# Mutating a nanobody against S-adenosylmethionine tRNA ribosyltransferase

Target, bacterial S-adenosylmethionine tRNA ribosyltransferase (possibly one domain of it): MNDPRLKLKNAIRTLLDERGDGKTICPSEAARAAAGSDKRGDWEPLMPTVREAAVALAASGEIVITQQGEPVDGRTARGPIRLRRS

Starting nanobody, numbered sequentially like the target: QVQLVESGGGLAQAGGSLRLSCAASGRTSDINNVAWFRQPPGKEREFVAAGSLLTDNTYYADSVKGRFTISRDNAKNTVYLQMNSLKPEDTAVYYCAAWVGIITTRSEDWNYWGQGTQVTVSS

Modelled complex:
Amino acid sequence: MNDPRLKLKNAIRTLLDERGDGKTICPSEAARAAAGSDKRGDWEPLMPTVREAAVALAASGEIVITQQGEPVDGRTARGPIRLRRS
Amino acid sequence: QVQLVESGGGLAQAGGSLRLSCAASGRTSDINNVAWFRQPPGKEREFVAAGSLLTDNTYYADSVKGRFTISRDNAKNTVYLQMNSLKPEDTAVYYCAAWVGIITTRSEDWNYWGQGTQVTVSS
Repeated sequence: MNDPRLKLKNAIRTLLDERGDGKTICPSEAARAAAGSDKRGDWEPLMPTVREAAVALAASGEIVITQQGEPVDGRTARGPIRLRRS
Repeated sequence: QVQLVESGGGLAQAGGSLRLSCAASGRTSDINNVAWFRQPPGKEREFVAAGSLLTDNTYYADSVKGRFTISRDNAKNTVYLQMNSLKPEDTAVYYCAAWVGIITTRSEDWNYWGQGTQVTVSS
């Protein structure tokens, strides 16, 4: 049951579903949800795993990783990114 | 879907202990956090404790802090509430709840619920 990458992939999926078609989330929203906390020290350590989860979902075609509305490669993009359903 | 089933309720004397269990089944990867709520007789459902299924983050209502402990057993897909130093005021139906979002104390935020287990503490 305790697979962090799978849980973070599912957090991304569920948050996007709740947000609605065409809307985006930031990766920290998934990290906060998984940690159960908005405190930076509680969720920030999850951010590398959230990024891995997002890259996997993008590779499978489930989501698009964007910067300023444009698709980017989540493995190499620098700076803040957004996630949306494909 | 996720199914939650509480167990372990019953009758206790003041100062005693009980351990509640919340067994989760179904698509448990769809939930991130589990909470215990309780409904005392004639009162609204109130927050007791919550924990992350992924991290060690926990949160307790002030009225139970230091007496109750939330924990989990990943192999059994089960979350526990250890209730020590019980008081008559702890008498309530205890509910397990879960969802994907952050831990909140608002019962309306949580979307999966068990059926509840009665805890009765006599003086």

All structures and binding effects described here are computed predictions, not experimental measurements.

## CDR1 at the target's Asn10 and Ala33

The first candidate changes the binder's aspartate 30 to phenylalanine, and is predicted to bind better than the starting design. Asp30 only grazes the target's helical Asn10, whereas the phenyl ring packs against it, probably covering more surface than a small, water-loving carboxylate can. The binder's Trp99 also gains contact with target Thr14, while its framework Asn74 leaves target Asn2. This becomes the current lead.

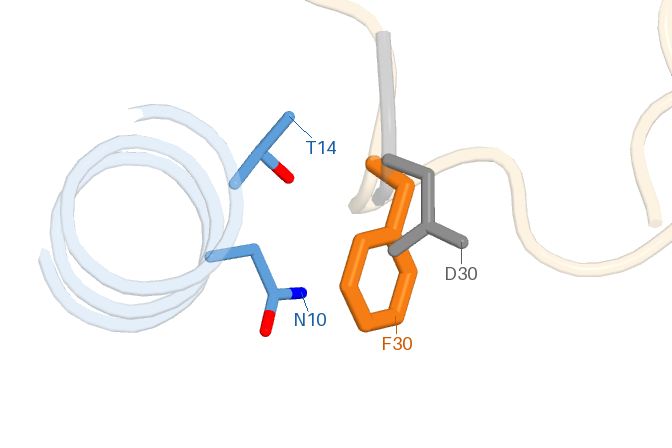
Aspartate 30 to phenylalanine near target Asn10 and Thr14, with the old side chain gray, the new one orange and target residues blue. The close-ups each come from a single predicted structure, whose polar contacts are dashed; some don't hold up in repeat predictions, and the text doesn't count them.

Next comes the binder's asparagine 33 to histidine, and relative to the current lead, predicted binding deteriorates. Asn33 hydrogen bonds to the backbone of target Ala33. The variant has no reliable pose, so the cause is uncertain, though a ring may fit less comfortably than the compact amide. Asn33 stays.

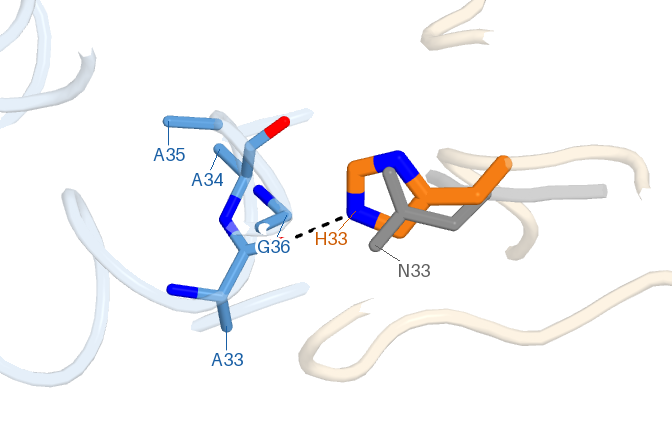
Asparagine 33 to histidine beside target Ala33 through Gly36.

## The target's surface from Arg32 to Leu46

After isoleucine 102 to leucine in CDR3, the binder is expected to bind tighter. Ile102 rests on target Arg32, while leucine also reaches Gly36 and Ser37. The two residues are isomers, so shape is the likely reason: leucine branches farther from the backbone. Although the binder's Leu54 slips off target Leu46, Leu102 joins the lead.

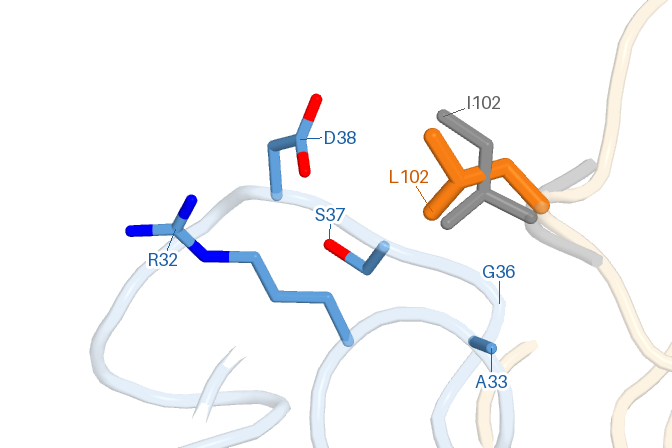
Isoleucine 102 to leucine near target Arg32, Gly36 and Ser37.

Two CDR2 mutations follow, threonine 55 to valine and asparagine 57 to valine, and modelled binding improves. Val55 keeps threonine's contacts with target Ala35 and Leu46, offering these nonpolar residues a methyl in place of a hydroxyl. Val57 trades a hydrogen bond to the target's Ala35 backbone for packing on Ser37 and Asp42. The binder's Leu54 also regains target Leu46, and its Tyr59 bonds to the target's Gly36 backbone. Both mutations are carried forward, with their separate contributions unknown.

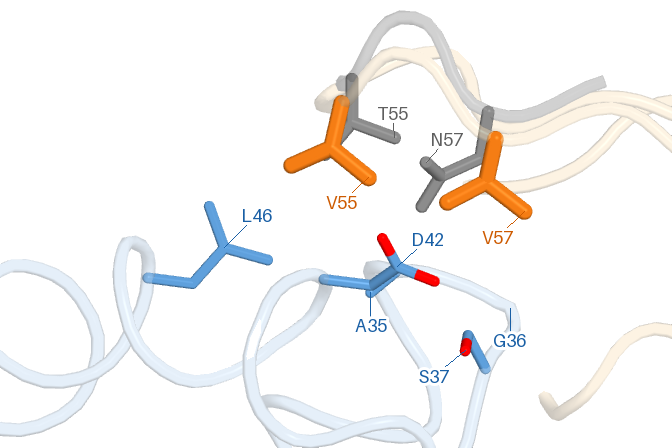
Threonine 55 and asparagine 57 to valine, near target Ala35, Ser37, Asp42 and Leu46.

The variant combining the binder's asparagine 33 to aspartate with valine 55 to isoleucine is predicted to bind far worse. No dependable pose emerges. Aspartate cannot donate a hydrogen bond to the target's Ala33 backbone as asparagine can, and isoleucine might crowd target Ala35 and Leu46. Either could matter, and neither is kept.

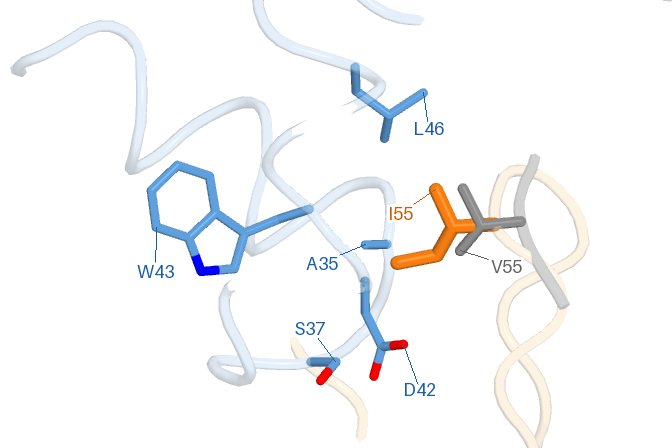
Valine 55 to isoleucine, laid onto the earlier pose near target Ala35 and Leu46.

With serine 52 to arginine in CDR2 and glycine 101 to asparagine in CDR3, predicted binding deteriorates sharply. In the lead, Ser52 bonds to the target's Ala34 backbone and touches Ala35, while Gly101 skims target Ala33. Small residues so close to the target plausibly leave little room for larger ones, but the variant's pose is too uncertain to tell. The lead stands.

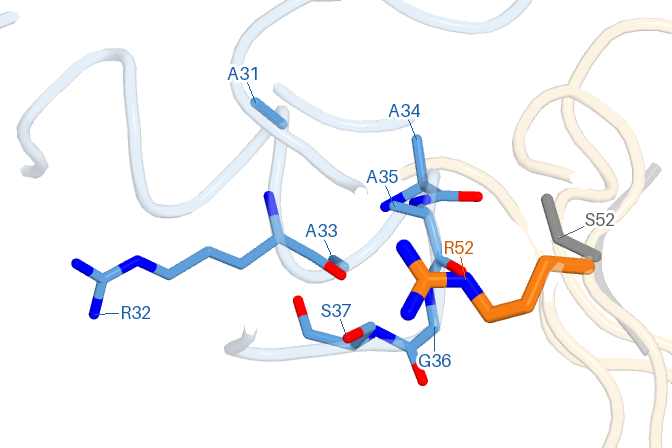
Serine 52 to arginine, laid onto the earlier pose near target Ala33 through Gly36.

After phenylalanine 30 to alanine and valine 55 to lysine, the binder is expected to bind much more loosely. Its placement is again unreliable. The pair removes the ring from target Asn10 and puts a charge at the position facing nonpolar Ala35 and Leu46, so either could be responsible. Both are dropped.

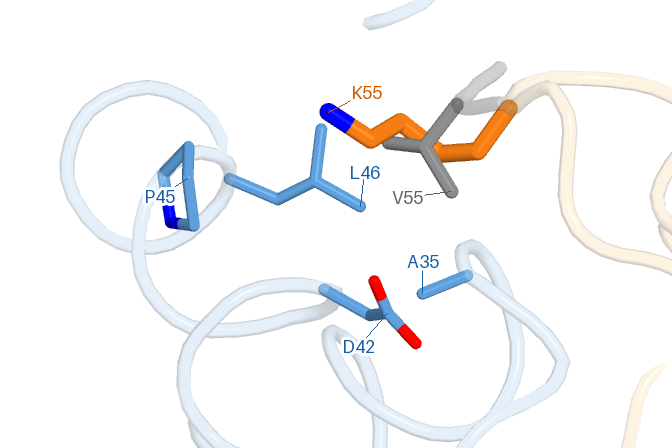
Valine 55 to lysine near target Ala35, Asp42 and Leu46.

## Around the target's Ala11 and Ala34

The next candidate takes valine 100 to leucine in CDR3, and modelled binding worsens greatly. Both side chains pack on the target's helical Ala11 and Thr14. Elsewhere, the binder's Leu53 picks up target Met1, and its Leu54 exchanges target Leu46 for Ala34. These contacts do not explain so large a loss. Val100 remains.

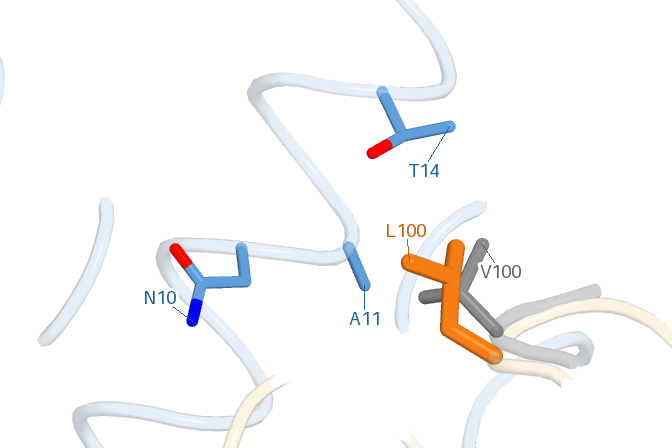
Valine 100 to leucine against target Asn10, Ala11 and Thr14.

The variant pairing the binder's asparagine 33 to histidine with valine 55 to threonine is predicted to bind far worse. His33 keeps the bond to the target's Ala33 backbone and adds packing on Ala34 and Ala35. Thr55 keeps valine's contacts and bonds to the target's Ala35 backbone. However, the binder's Ser52 loses its hold on target Ala34 and Ala35, suggesting that the new contacts displace useful ones. The pair is set aside.

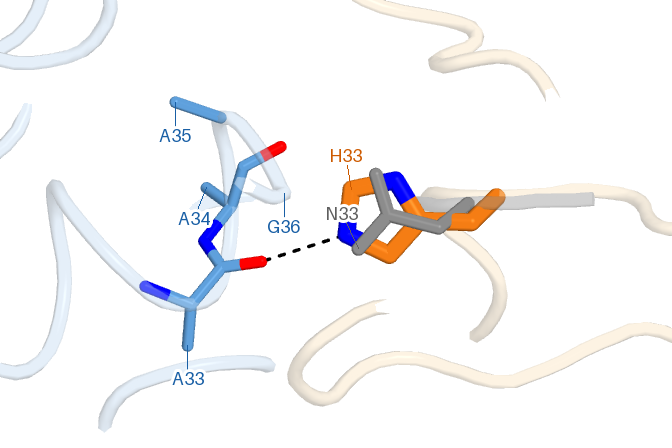
Asparagine 33 to histidine among target Ala33, Ala34 and Ala35.

For asparagine 32 to alanine in CDR1, predicted binding improves over the lead. Alanine still packs on target Ala34, and the binder's Val100 now reaches target Ala33 while its Gly101 forms a backbone-to-backbone hydrogen bond there. Trimming the amide may let CDR3 settle closer, outweighing losses such as the binder's Tyr59 bond to target Gly36. This is the new lead.

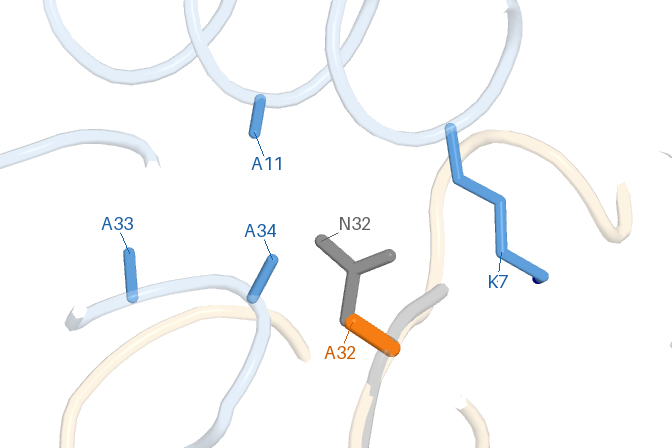
Asparagine 32 to alanine near target Lys7, Ala33 and Ala34.

After leucine 54 to glutamate in CDR2, the binder is expected to bind much more loosely. Leu54 lies against target Pro4, Lys7 and Ala34, but glutamate finds no stable partner. The pose shifts, and the binder's Thr28 and Ser29 lose backbone hydrogen bonds to target Lys7 and Asn10. Despite the lysine, this patch seems to call for hydrocarbon, and Leu54 is retained.

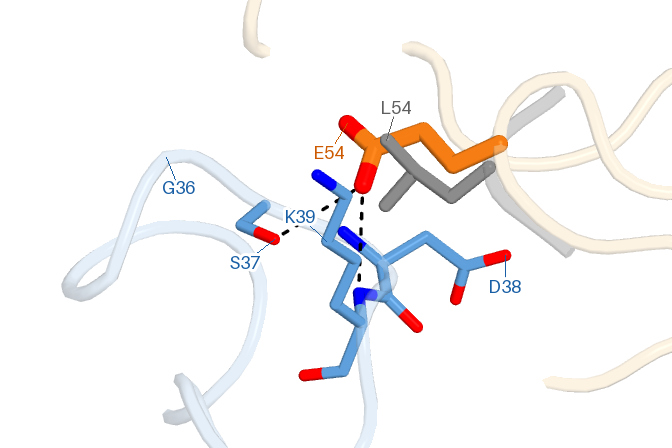
Leucine 54 to glutamate near target Gly36 through Lys39, with the old binder laid onto the new pose.

## The flanks at the target's Asp42, Thr14 and Lys7

The following candidate changes the binder's valine 57 to histidine, and modelled binding holds about level. Histidine keeps the packing on target Ser37 and Asp42, and adds hydrogen bonds to Asp42 and the Gly36 backbone. Those bonds may only repay the cost of stripping water from polar groups. The lead keeps Val57.

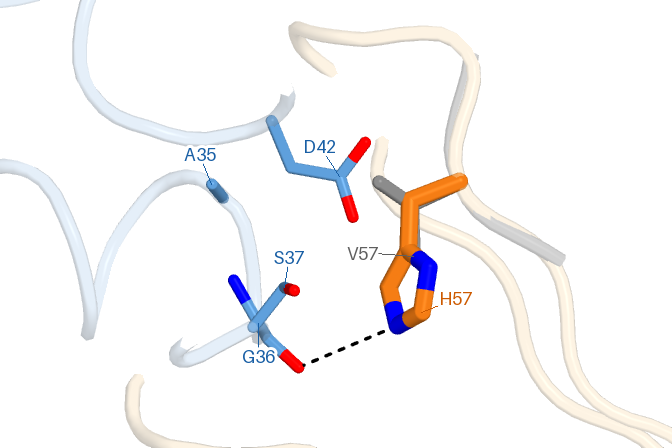
Valine 57 to histidine near target Gly36, Ser37 and Asp42.

The variant taking the binder's phenylalanine 30 to serine is predicted to bind worse. Serine scarcely reaches target Asn10, much like the original aspartate. This supports the inference that the ring helps by covering surface, and Phe30 stays.

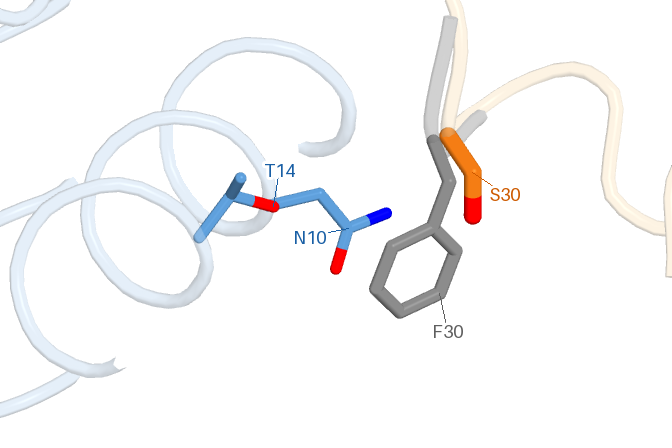
Phenylalanine 30 to serine near target Asn10 and Thr14.

With the binder's valine 100 to histidine, predicted binding deteriorates. Histidine still touches target Thr14 and gains a hydrogen bond to Glu18, but leaves Ala11 and Ala33. The binder's Gly101 also loses its bond to target Ala33, and its Trp99 leaves target Thr14. Since leucine also fares poorly, the site appears to suit compact valine, which is kept.

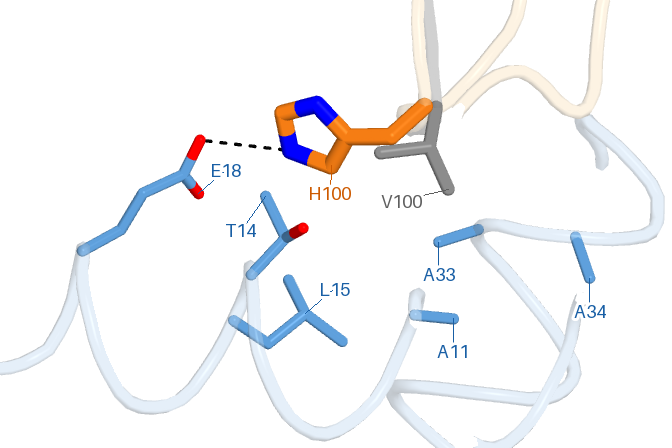
Valine 100 to histidine near target Ala11, Thr14, Glu18 and Ala33.

After alanine 32 to valine, the binder is expected to bind more loosely. Valine adds target Lys7 to the Ala34 contact, but the binder's Val100 loses target Ala33, and its Leu54 moves from target Ala34 to Leu8 and Leu46. As with asparagine, extra bulk may hold neighboring loops away. Ala32 remains.

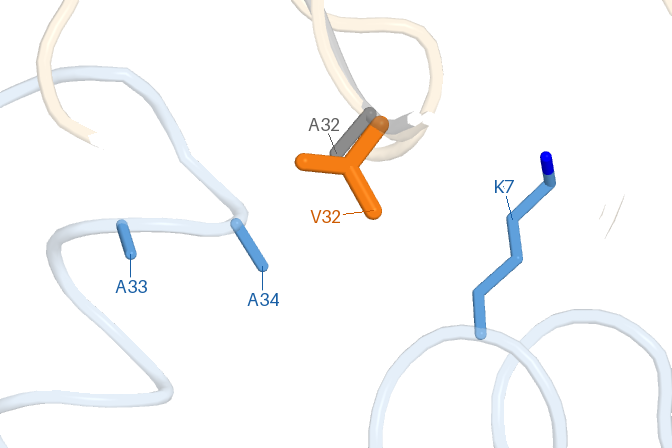
Alanine 32 to valine near target Lys7, Ala33 and Ala34.

Next are leucine 53 to alanine in CDR2 and tryptophan 99 to tyrosine in CDR3, and modelled binding worsens greatly. Leu53 packs on target Met1, whereas alanine only brushes Lys7. Tyrosine fails to sustain tryptophan's contact with target Thr14. Both shed nonpolar surface, so the loss cannot be assigned to one, and neither is adopted.

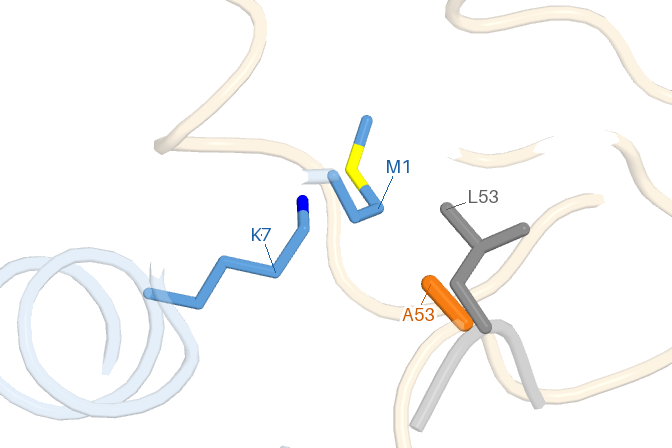
Leucine 53 to alanine near target Met1 and Lys7.

## The target's Ala33 to Ser37 segment

The pairing of the binder's asparagine 33 to histidine and valine 55 to threonine returns, now alongside Ala32, and is predicted to bind worse. His33 bonds to the backbones of target Ala33 and Gly36 and packs on Ala34 through Gly36. Thr55 matches valine's contacts, while the binder's Val100 loses target Ala11. Histidine's richer contacts again bring no net benefit in this pair, and the lead is unchanged.

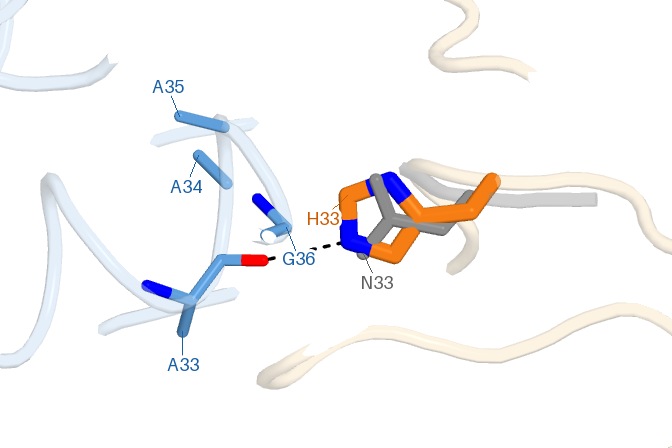
Asparagine 33 to histidine along target Ala33 through Gly36.

For the binder's asparagine 33 to tyrosine with valine 55 to isoleucine, predicted binding deteriorates sharply. No trustworthy pose results. Tyrosine may be too bulky to replace the amide at target Ala33, but isoleucine, facing target Ala35 and Leu46, is never tested alone and could contribute. Both are discarded.

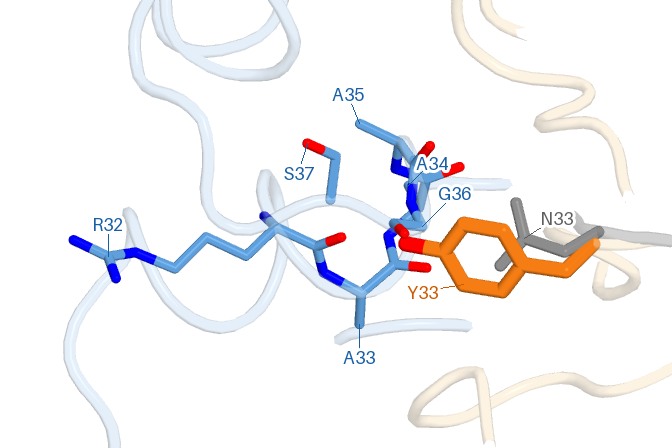
Asparagine 33 to tyrosine, laid onto the earlier pose near target Arg32 through Ser37.

After alanine 32 to glycine in CDR1 and tyrosine 59 to phenylalanine in CDR2, the binder is expected to bind much more loosely. Glycine nearly loses contact with target Ala34 and may make the loop more flexible. Position 59 only skims target Gly36 with either ring, but without the hydroxyl it no longer brushes Ser37. The two effects cannot be separated, and the lead stands.

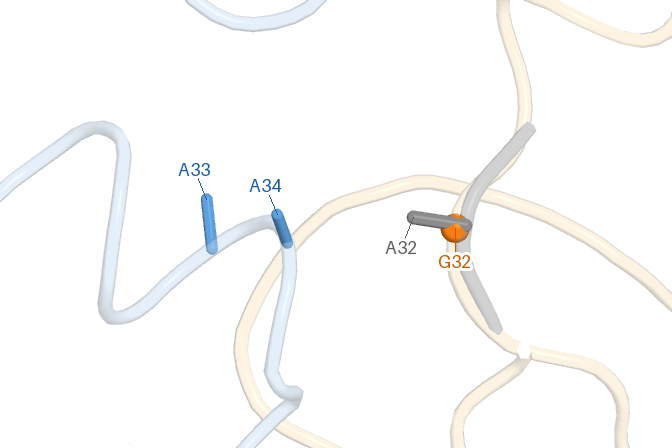
Alanine 32 to glycine beside target Ala33 and Ala34.

## The interface as a whole

The best design is the tenth candidate, carrying Phe30, Ala32, Val55, Val57 and Leu102. It has a confidently modelled interface and is predicted to bind far better than the start.

Its sequence: QVQLVESGGGLAQAGGSLRLSCAASGRTSFIANVAWFRQPPGKEREFVAAGSLLVDVTYYADSVKGRFTISRDNAKNTVYLQMNSLKPEDTAVYYCAAWVGLITTRSEDWNYWGQGTQVTVSS

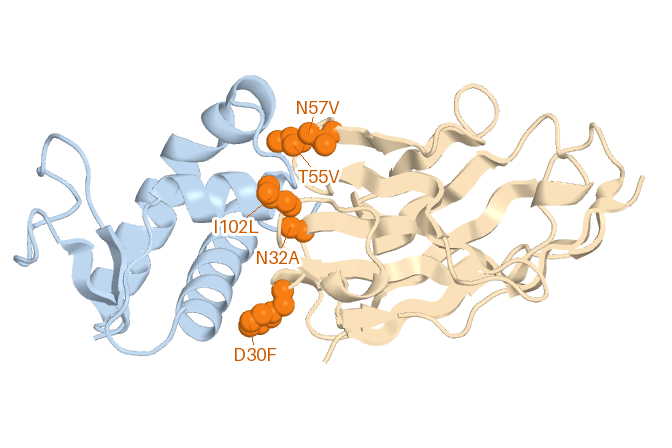
The final complex, with the target pale blue, the binder pale orange and the side chains that differ from the start as orange spheres.

The predictions favor well-fitted nonpolar side chains around a set of backbone hydrogen bonds. The binder's Thr28, Ser29 and Ile31 bond to target Lys7 and Asn10, while its Asn33, Gly101 and Ile103 bond to target Ala33 and Gly36.

Among the binder's side chains, they favor a large ring at 30 over target Asn10, alanine at 32 against Ala34, and a compact amide at 33. Leucine suits 54 by target Pro4 and Lys7, and 102 by Arg32 and Ser37. Valine suits 100 against target Ala11 and Thr14 and, on the evidence of paired mutations, 55 against Ala35 and Leu46. Position 57 accepts valine or histidine.

They disfavor a negative charge at 54, a small polar residue at 30 and extra bulk at 32, 33 or 100. Paired mutations also caution against enlarging Ser52 and Gly101 or shrinking Leu53 and Trp99. On this target, an added hydrogen bond alone is a poor guide to predicted affinity, so check what each mutation does to its neighbors' contacts.